# A nanobody against the helices and strands of a putative quinol monooxygenase

A tyrosine stood out from one strand of the target, a putative quinol monooxygenase from Sphingomonadaceae. Around it lay a largely hydrophobic surface of strands and helices, edged with charged residues.

Target sequence: MPDLQHGSIATLIEFTVDVARLDEFLAYMAEVAPGTRSFAGNLGFWTYADPENPAHVVHHVAWDSLASQLRYMEWRESTGVFDMIRSFIIEGPQLTYWQLTDIY

Starting nanobody: QVQLVESGGGVVQPGRSLRLSCAASGSTSGILILGWYRQAPGKQRELVASIERAFGTTNYADSVKGRFTISRDNSKNTMYLQMNSLKPEDTAVYYCYAKAPQLDSGGRLGTYDYWGQGTQVTVSS

Backbone model:
């Protein structure tokens, strides 16, 4: 059964990284993203890039509950990963919270 | 569920500095934004500075850019406002502010604003 259901939480994070450091950013994400995907309550982690600007990205992260997402945020803050990600960013980030209502 | 306690307000001469502190307690793991607002007599409450928790993005009112600096302790839910080159126009009650998501009793996601009690800053010659 899919784990996504009514009431699941999504975060969308839109930003642009320094294009000169894009490969470094992607290498760093490859290092840290498995920790996000394995964190308790994670339902998925999808990354999107603007086809006309690969440095302009959206990260879509899904959680079984708000509580899981909040524990994840606390963990990542304590490890300094968010500080490192911020160091690549030249525009944004814009973080928004969404609640899943319907699945078709 | 978030409690905010300010300190550091007072009376100073123009051109001097003050540093405000805000300690957040309670359900602090969900804080998305920490910030400072101010309200002068007869005016609406206005944003002074904010810091986004996850990525550290800061935002400043134009009137304070270059003079005020918001910061936070990485390991704590404490933030600071360093106010340099103070002007009489900076006189106001300064409020610590937090925004955090919460589910209501029906399970619906919302975002909520939390406010401290305010601390008076007076800049007078």

All structures and binding outcomes here were computed, and none was checked by experiment. Numbering is sequential along each chain and follows no antibody scheme.

That tyrosine, Y97, initially met L32 from the nanobody's CDR1 and P101 and L109 from CDR3. Elsewhere, R53 in CDR2 and R72 in the framework formed salt bridges with target E77. Each variant was compared with the parent sequence, the best design up to that point.

## The CDR2 and CDR3 contacts

The first variant combined A54H in CDR2 with Q102D in CDR3, and predicted affinity fell. Histidine packed against target M73 and F82, which alanine had only grazed, while aspartate lost glutamine's faint contact with target L66. The fuller packing at 54 was not enough to carry the pair.

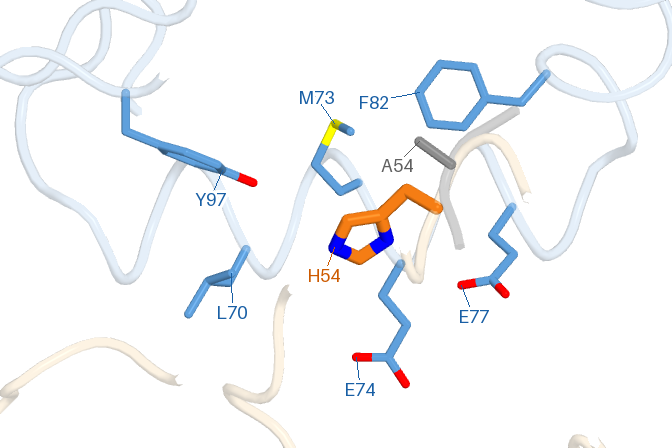
A54H near target M73, E77 and F82, with the old side chain gray, the new one orange and target residues blue. Here and below, any dashes link polar atoms that lie close in one sampled model; the text follows the consensus of the predictions, so the two can differ.

With Q102D alone, predicted affinity fell sharply, and the model found no reliable pose. Losing so light a contact hardly explained this. A negative charge near the hydrophobic L66 may have been costly, or the glutamine may have supported the loop's shape.

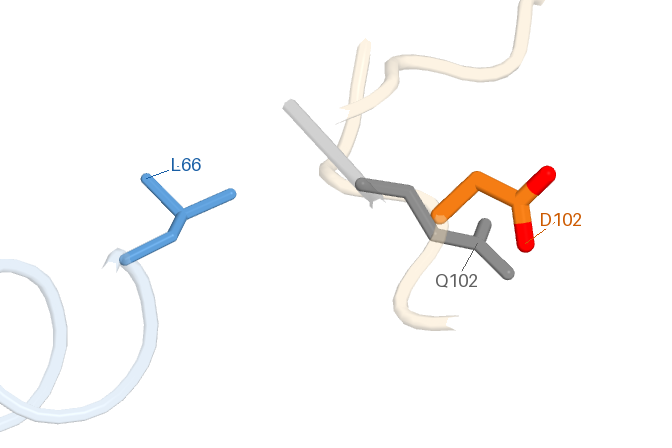
Q102D beside target L66.

Pairing F55W in CDR2 with G107T in CDR3 made the nanobody far less likely to bind, by the model. F55 had rested on target P93 and hydrogen-bonded through the backbone to R86, while G107 had a backbone hydrogen bond to target Q99. No convincing complex remained. Either the larger ring or the branched threonine could have been responsible.

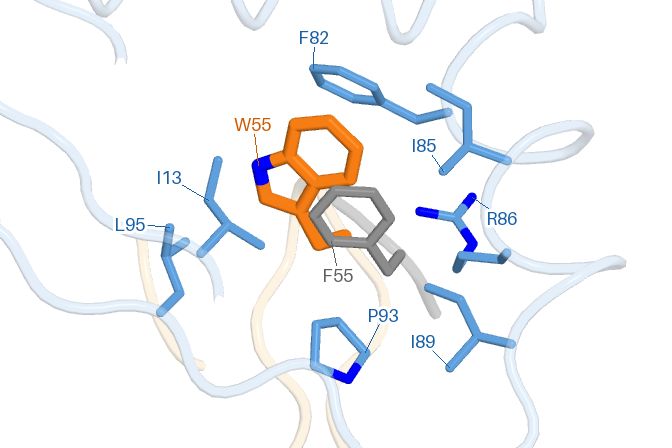
F55W among target I13, F82, I85, R86, P93 and L95.

L109Q, in CDR3, brought a steep fall in predicted affinity. The leucine had packed against target I9, L66, Y97, W98 and Q99, with a backbone hydrogen bond to Q99, whereas the variant could not be placed with confidence. A polar amide was probably a poor substitute on this greasy patch. The starting design remained the parent sequence.

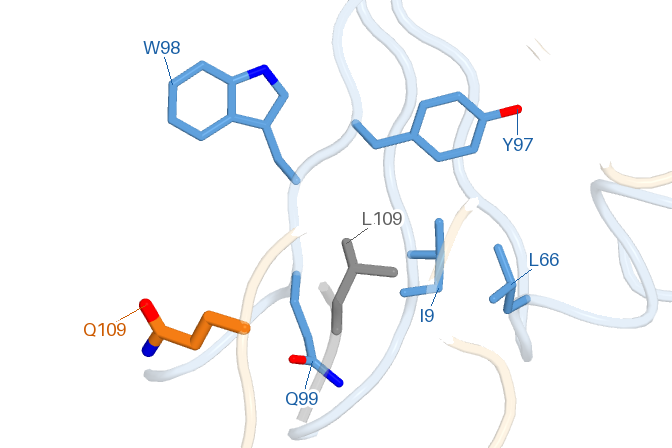
L109Q laid onto the earlier pose, near target I9, L66, Y97, W98 and Q99.

## Around the CDR2 tip and the strand patch

A54H returned alongside T57A, also in CDR2, and predicted affinity rose. H54 packed on target M73 and F82, hydrogen-bonded to E77 and made a backbone hydrogen bond to R86. A57 gave up threonine's slight touch on target P93. A ring able to both pack and hydrogen-bond plausibly suited this mixed surface, although neither change was tested alone. Both were carried forward.

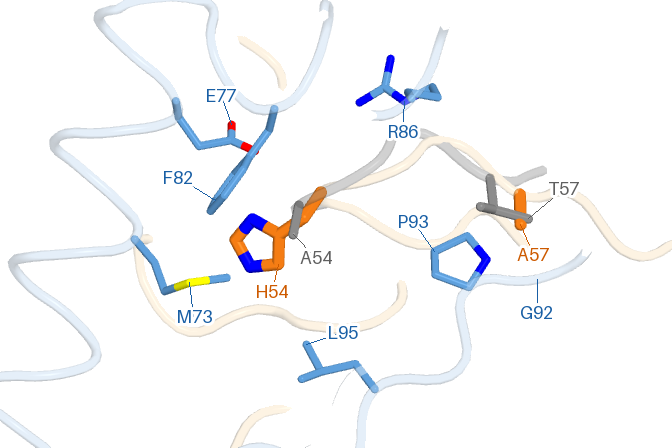
A54H and T57A with target M73, E77, F82, R86 and P93.

G56N, in the same loop, left predicted affinity about level. Glycine had brushed target R86, and asparagine brushed D83 as well, while the neighboring F55 picked up target I85. These additions brought no clear benefit, and the glycine stayed.

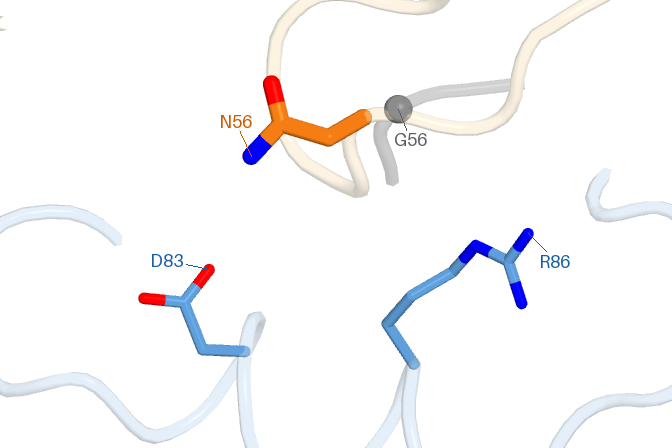
G56N near target D83 and R86.

A variant carrying A57L and L109R was much less likely to bind, by the model, and had no dependable pose. A57 had made no lasting contact, whereas L109 had lain against target I9 and the Y97–Q99 stretch. A charge on that patch was the likelier culprit, given the glutamine result, but the leucine at 57 could not be cleared.

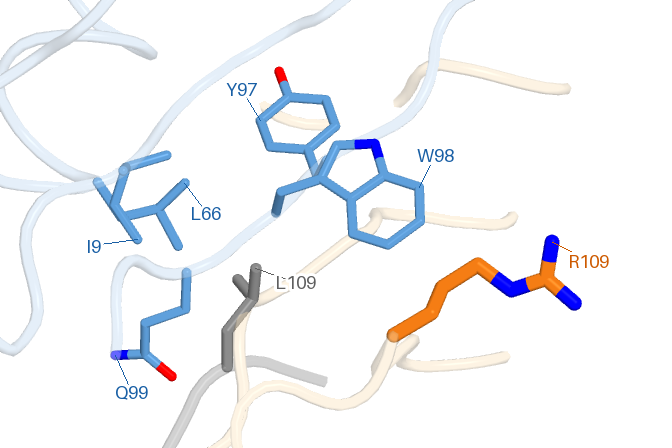
L109R superimposed on the earlier pose, with target I9, L66, Y97, W98 and Q99.

## The tyrosine and its neighboring loops

Predicted affinity rose with P101L in CDR3. Leucine packed on the same target residues as proline had, L66 and Y97, and F55 over in CDR2 gained contact with target L95. The longer, more flexible side chain may have fitted better between helix and strand, or releasing the proline may have let the nanobody settle differently. L101 joined the parent sequence.

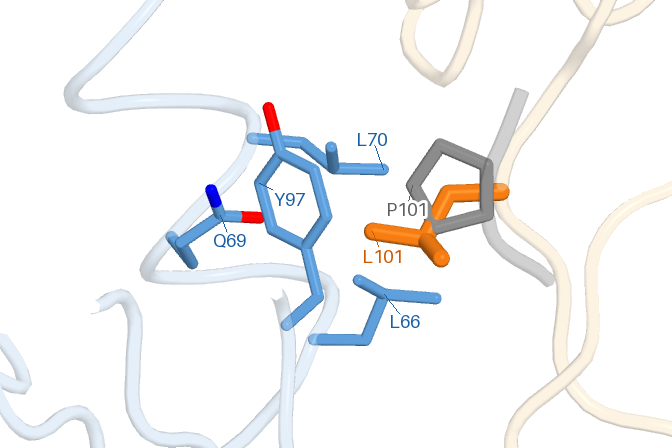
P101L among target L66, Q69, L70 and Y97.

I33N in CDR1 made little difference to predicted affinity. Neither side chain held a steady contact with the target, which probably explained the tolerance. A hydrogen bond appeared between the nanobody's framework N74 and target E77, without evident benefit, and the change was not kept.

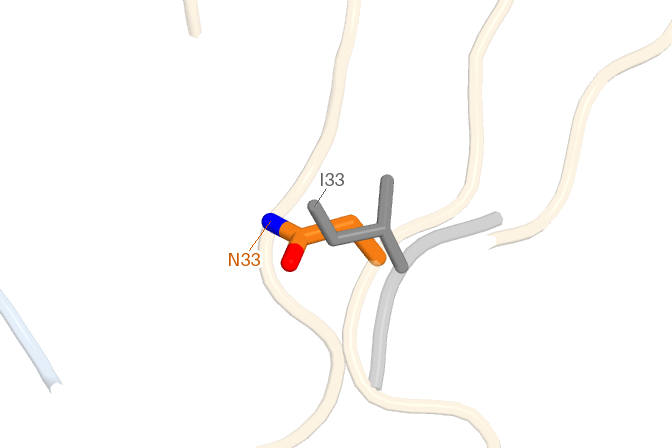
I33N, with no target residue close enough to be drawn.

## The CDR2 pocket and the acidic rim

After F55A, predicted affinity dropped heavily. In the parent sequence, the phenyl ring now nestled among target I13, F82, I85, P93 and L95, but the alanine variant had no trustworthy pose. A methyl group would have left most of that hydrophobic pocket empty.

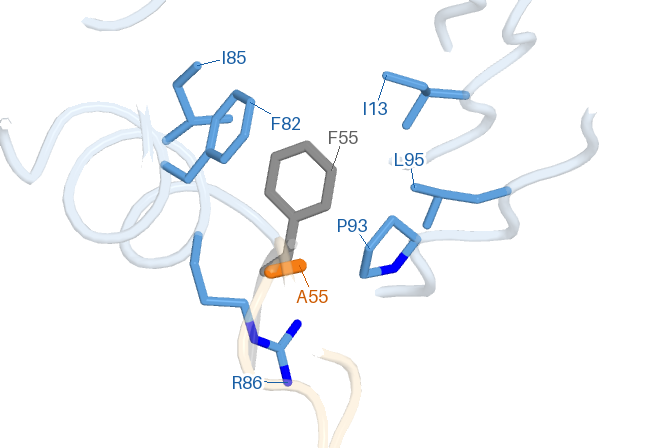
F55A laid onto the earlier pose, amid target I13, F82, I85, P93 and L95.

R53L left the nanobody about as likely to bind, by the model. The salt bridge to target E77 gave way to a glancing contact. Exposed ion pairs often contribute little because water competes for both partners, and the nanobody's R72 may have been enough to serve E77. The arginine was retained.

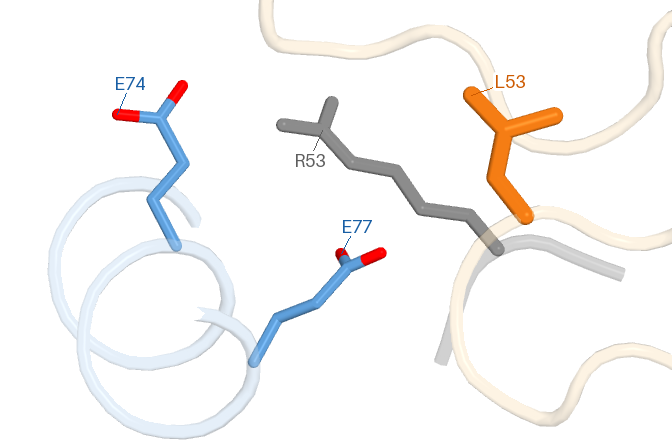
R53L near target E74 and E77.

H54L together with L109H sent predicted affinity far down. L54 kept histidine's contacts with target M73 and F82 and added I13 and L95. H109 kept target I9 and L66 and hydrogen-bonded to the backbone of G7, but lost the packing along Y97–Q99 and the backbone bond to Q99.

The rest of the interface shifted too. The nanobody's R53, F55 and R108 gained packing on target M73, R86 and Q99, respectively, while F55 lost L95, L103 lost L66 and R72 lost its salt bridge to E77. Leaving the strand looked like the main cost, though the two changes could not be separated.

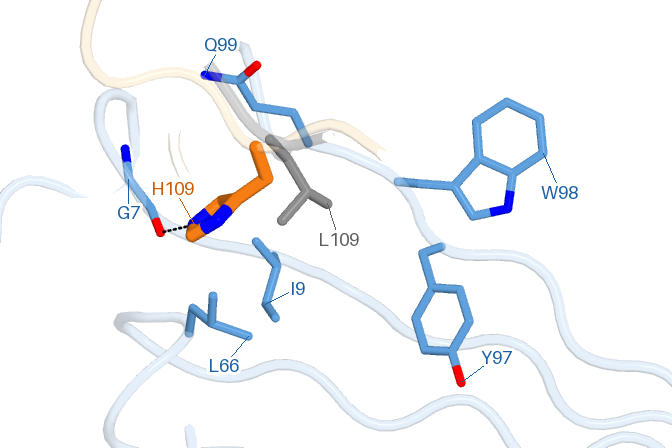
L109H with target G7, I9, L66, Y97, W98 and Q99.

## CDR3 along the helix and strand

Predicted affinity held steady with G107S, which was not adopted. Serine preserved the backbone hydrogen bond to target Q99. Glycine was therefore not indispensable here, and a small side chain apparently left the main chain free to make the same contact.

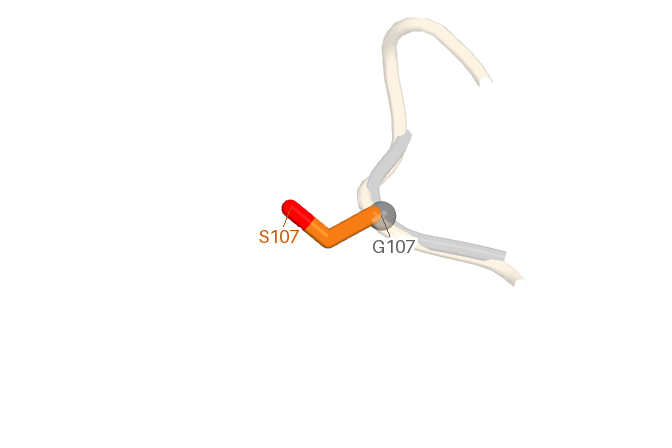
G107S, with no target residue near enough to be shown.

L101I also left predicted affinity essentially unchanged. Isoleucine maintained the packing on target L66 and Y97 and reached L70 too. The site seemed to accept either aliphatic shape, and leucine stayed in the parent sequence.

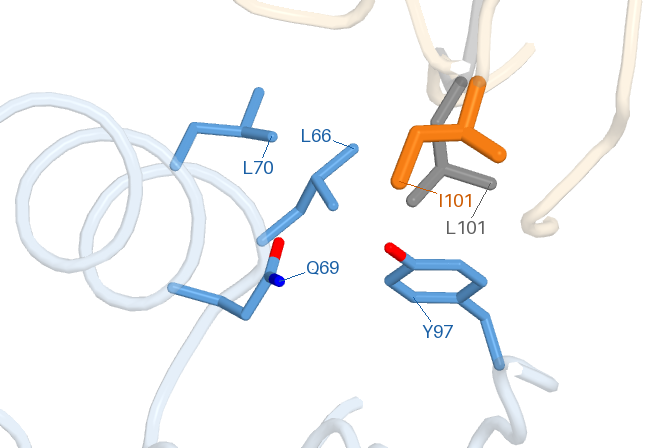
L101I among target L66, Q69, L70 and Y97.

With L103W, the model judged binding far less likely. Leucine had packed on target L66, and the tryptophan variant found no secure placement. The indole may have been too bulky for this spot or may have distorted CDR3.

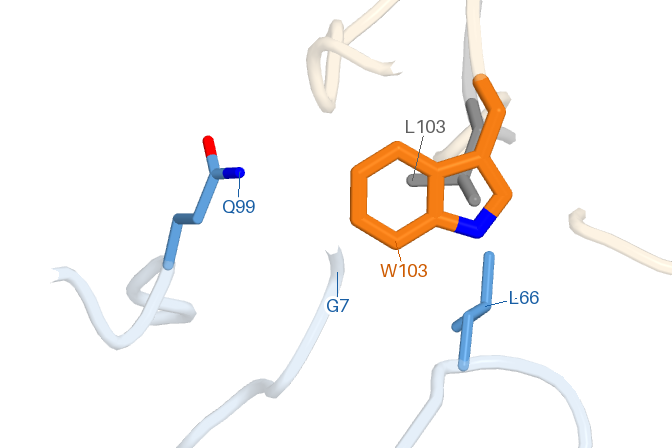
L103W near target G7, L66 and Q99.

## The CDR2 pocket and the CDR1 contact

F55T caused a large fall in predicted affinity. Phenylalanine's packing on target I13, F82, I85, P93 and L95 gave way to an uncertain pose. Like alanine, threonine was probably too short to fill the pocket, and it also brought a hydroxyl into nonpolar surroundings.

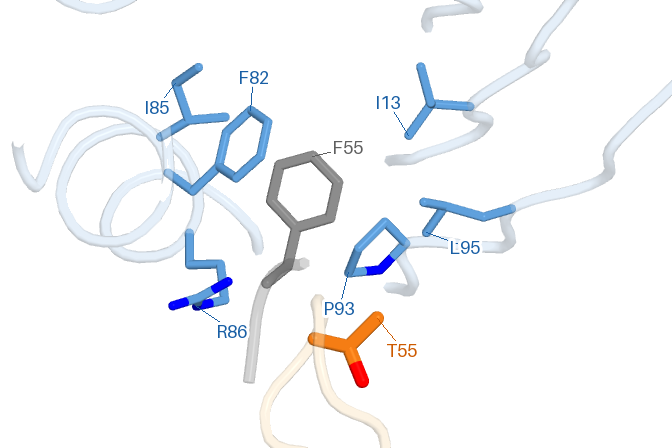
F55T superimposed on the earlier pose, amid target I13, F82, I85, P93 and L95.

L32F in CDR1 raised predicted affinity. Both residues packed on target Y97, so the gain came without a new partner. An aromatic ring may simply have offered the tyrosine a broader, better-matched surface. The change was kept.

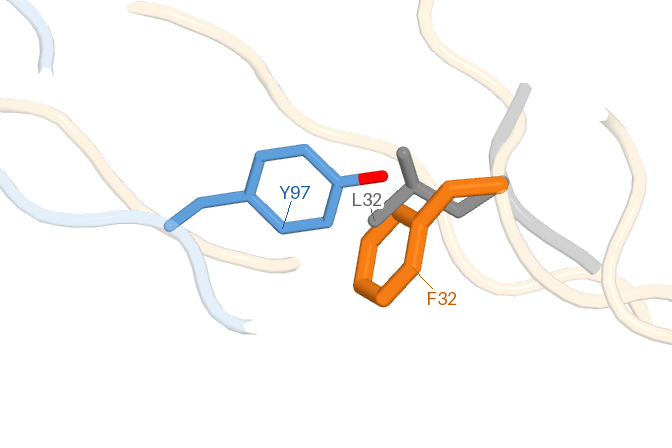
L32F beside target Y97.

## The interface as a whole

The best design carried L32F, A54H, T57A and P101L. By the model, it was far more likely to bind than the starting nanobody, and its interface was predicted with confidence. H54 still packed on target M73 and F82, although its earlier hydrogen bonds were no longer seen.

Final nanobody: QVQLVESGGGVVQPGRSLRLSCAASGSTSGIFILGWYRQAPGKQRELVASIERHFGATNYADSVKGRFTISRDNSKNTMYLQMNSLKPEDTAVYYCYAKALQLDSGGRLGTYDYWGQGTQVTVSS

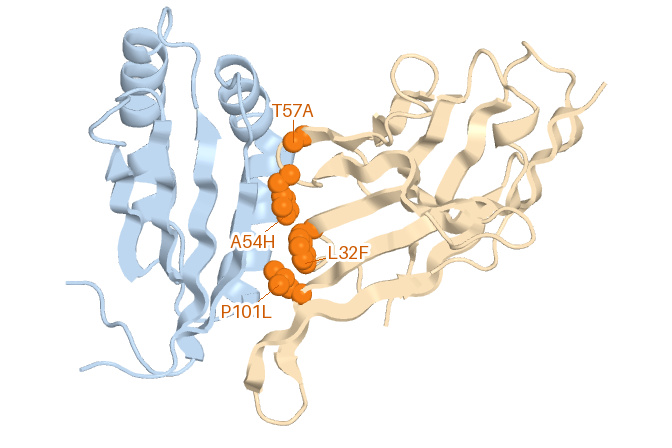
The final complex, with the target pale blue, the nanobody pale orange and side chains that differ from the start as orange spheres.

The predictions favored a binder anchored on two hydrophobic patches. One was the target pocket of I13, F82, I85, P93 and L95, filled by phenylalanine at nanobody position 55, with histidine at 54 alongside. The other surrounded target L66 and Y97 and was best served by phenylalanine at 32, leucine or isoleucine at 101, and leucine at 103 and 109. Glycine or serine at 107 preserved a backbone bond to target Q99, while the salt bridge from 53 to target E77 appeared dispensable.

The predictions argued against small side chains at 55, polar or charged ones at 109, aspartate at 102 and tryptophan at 103. Tryptophan at 55 and threonine at 107 remained suspect, having been tried only together.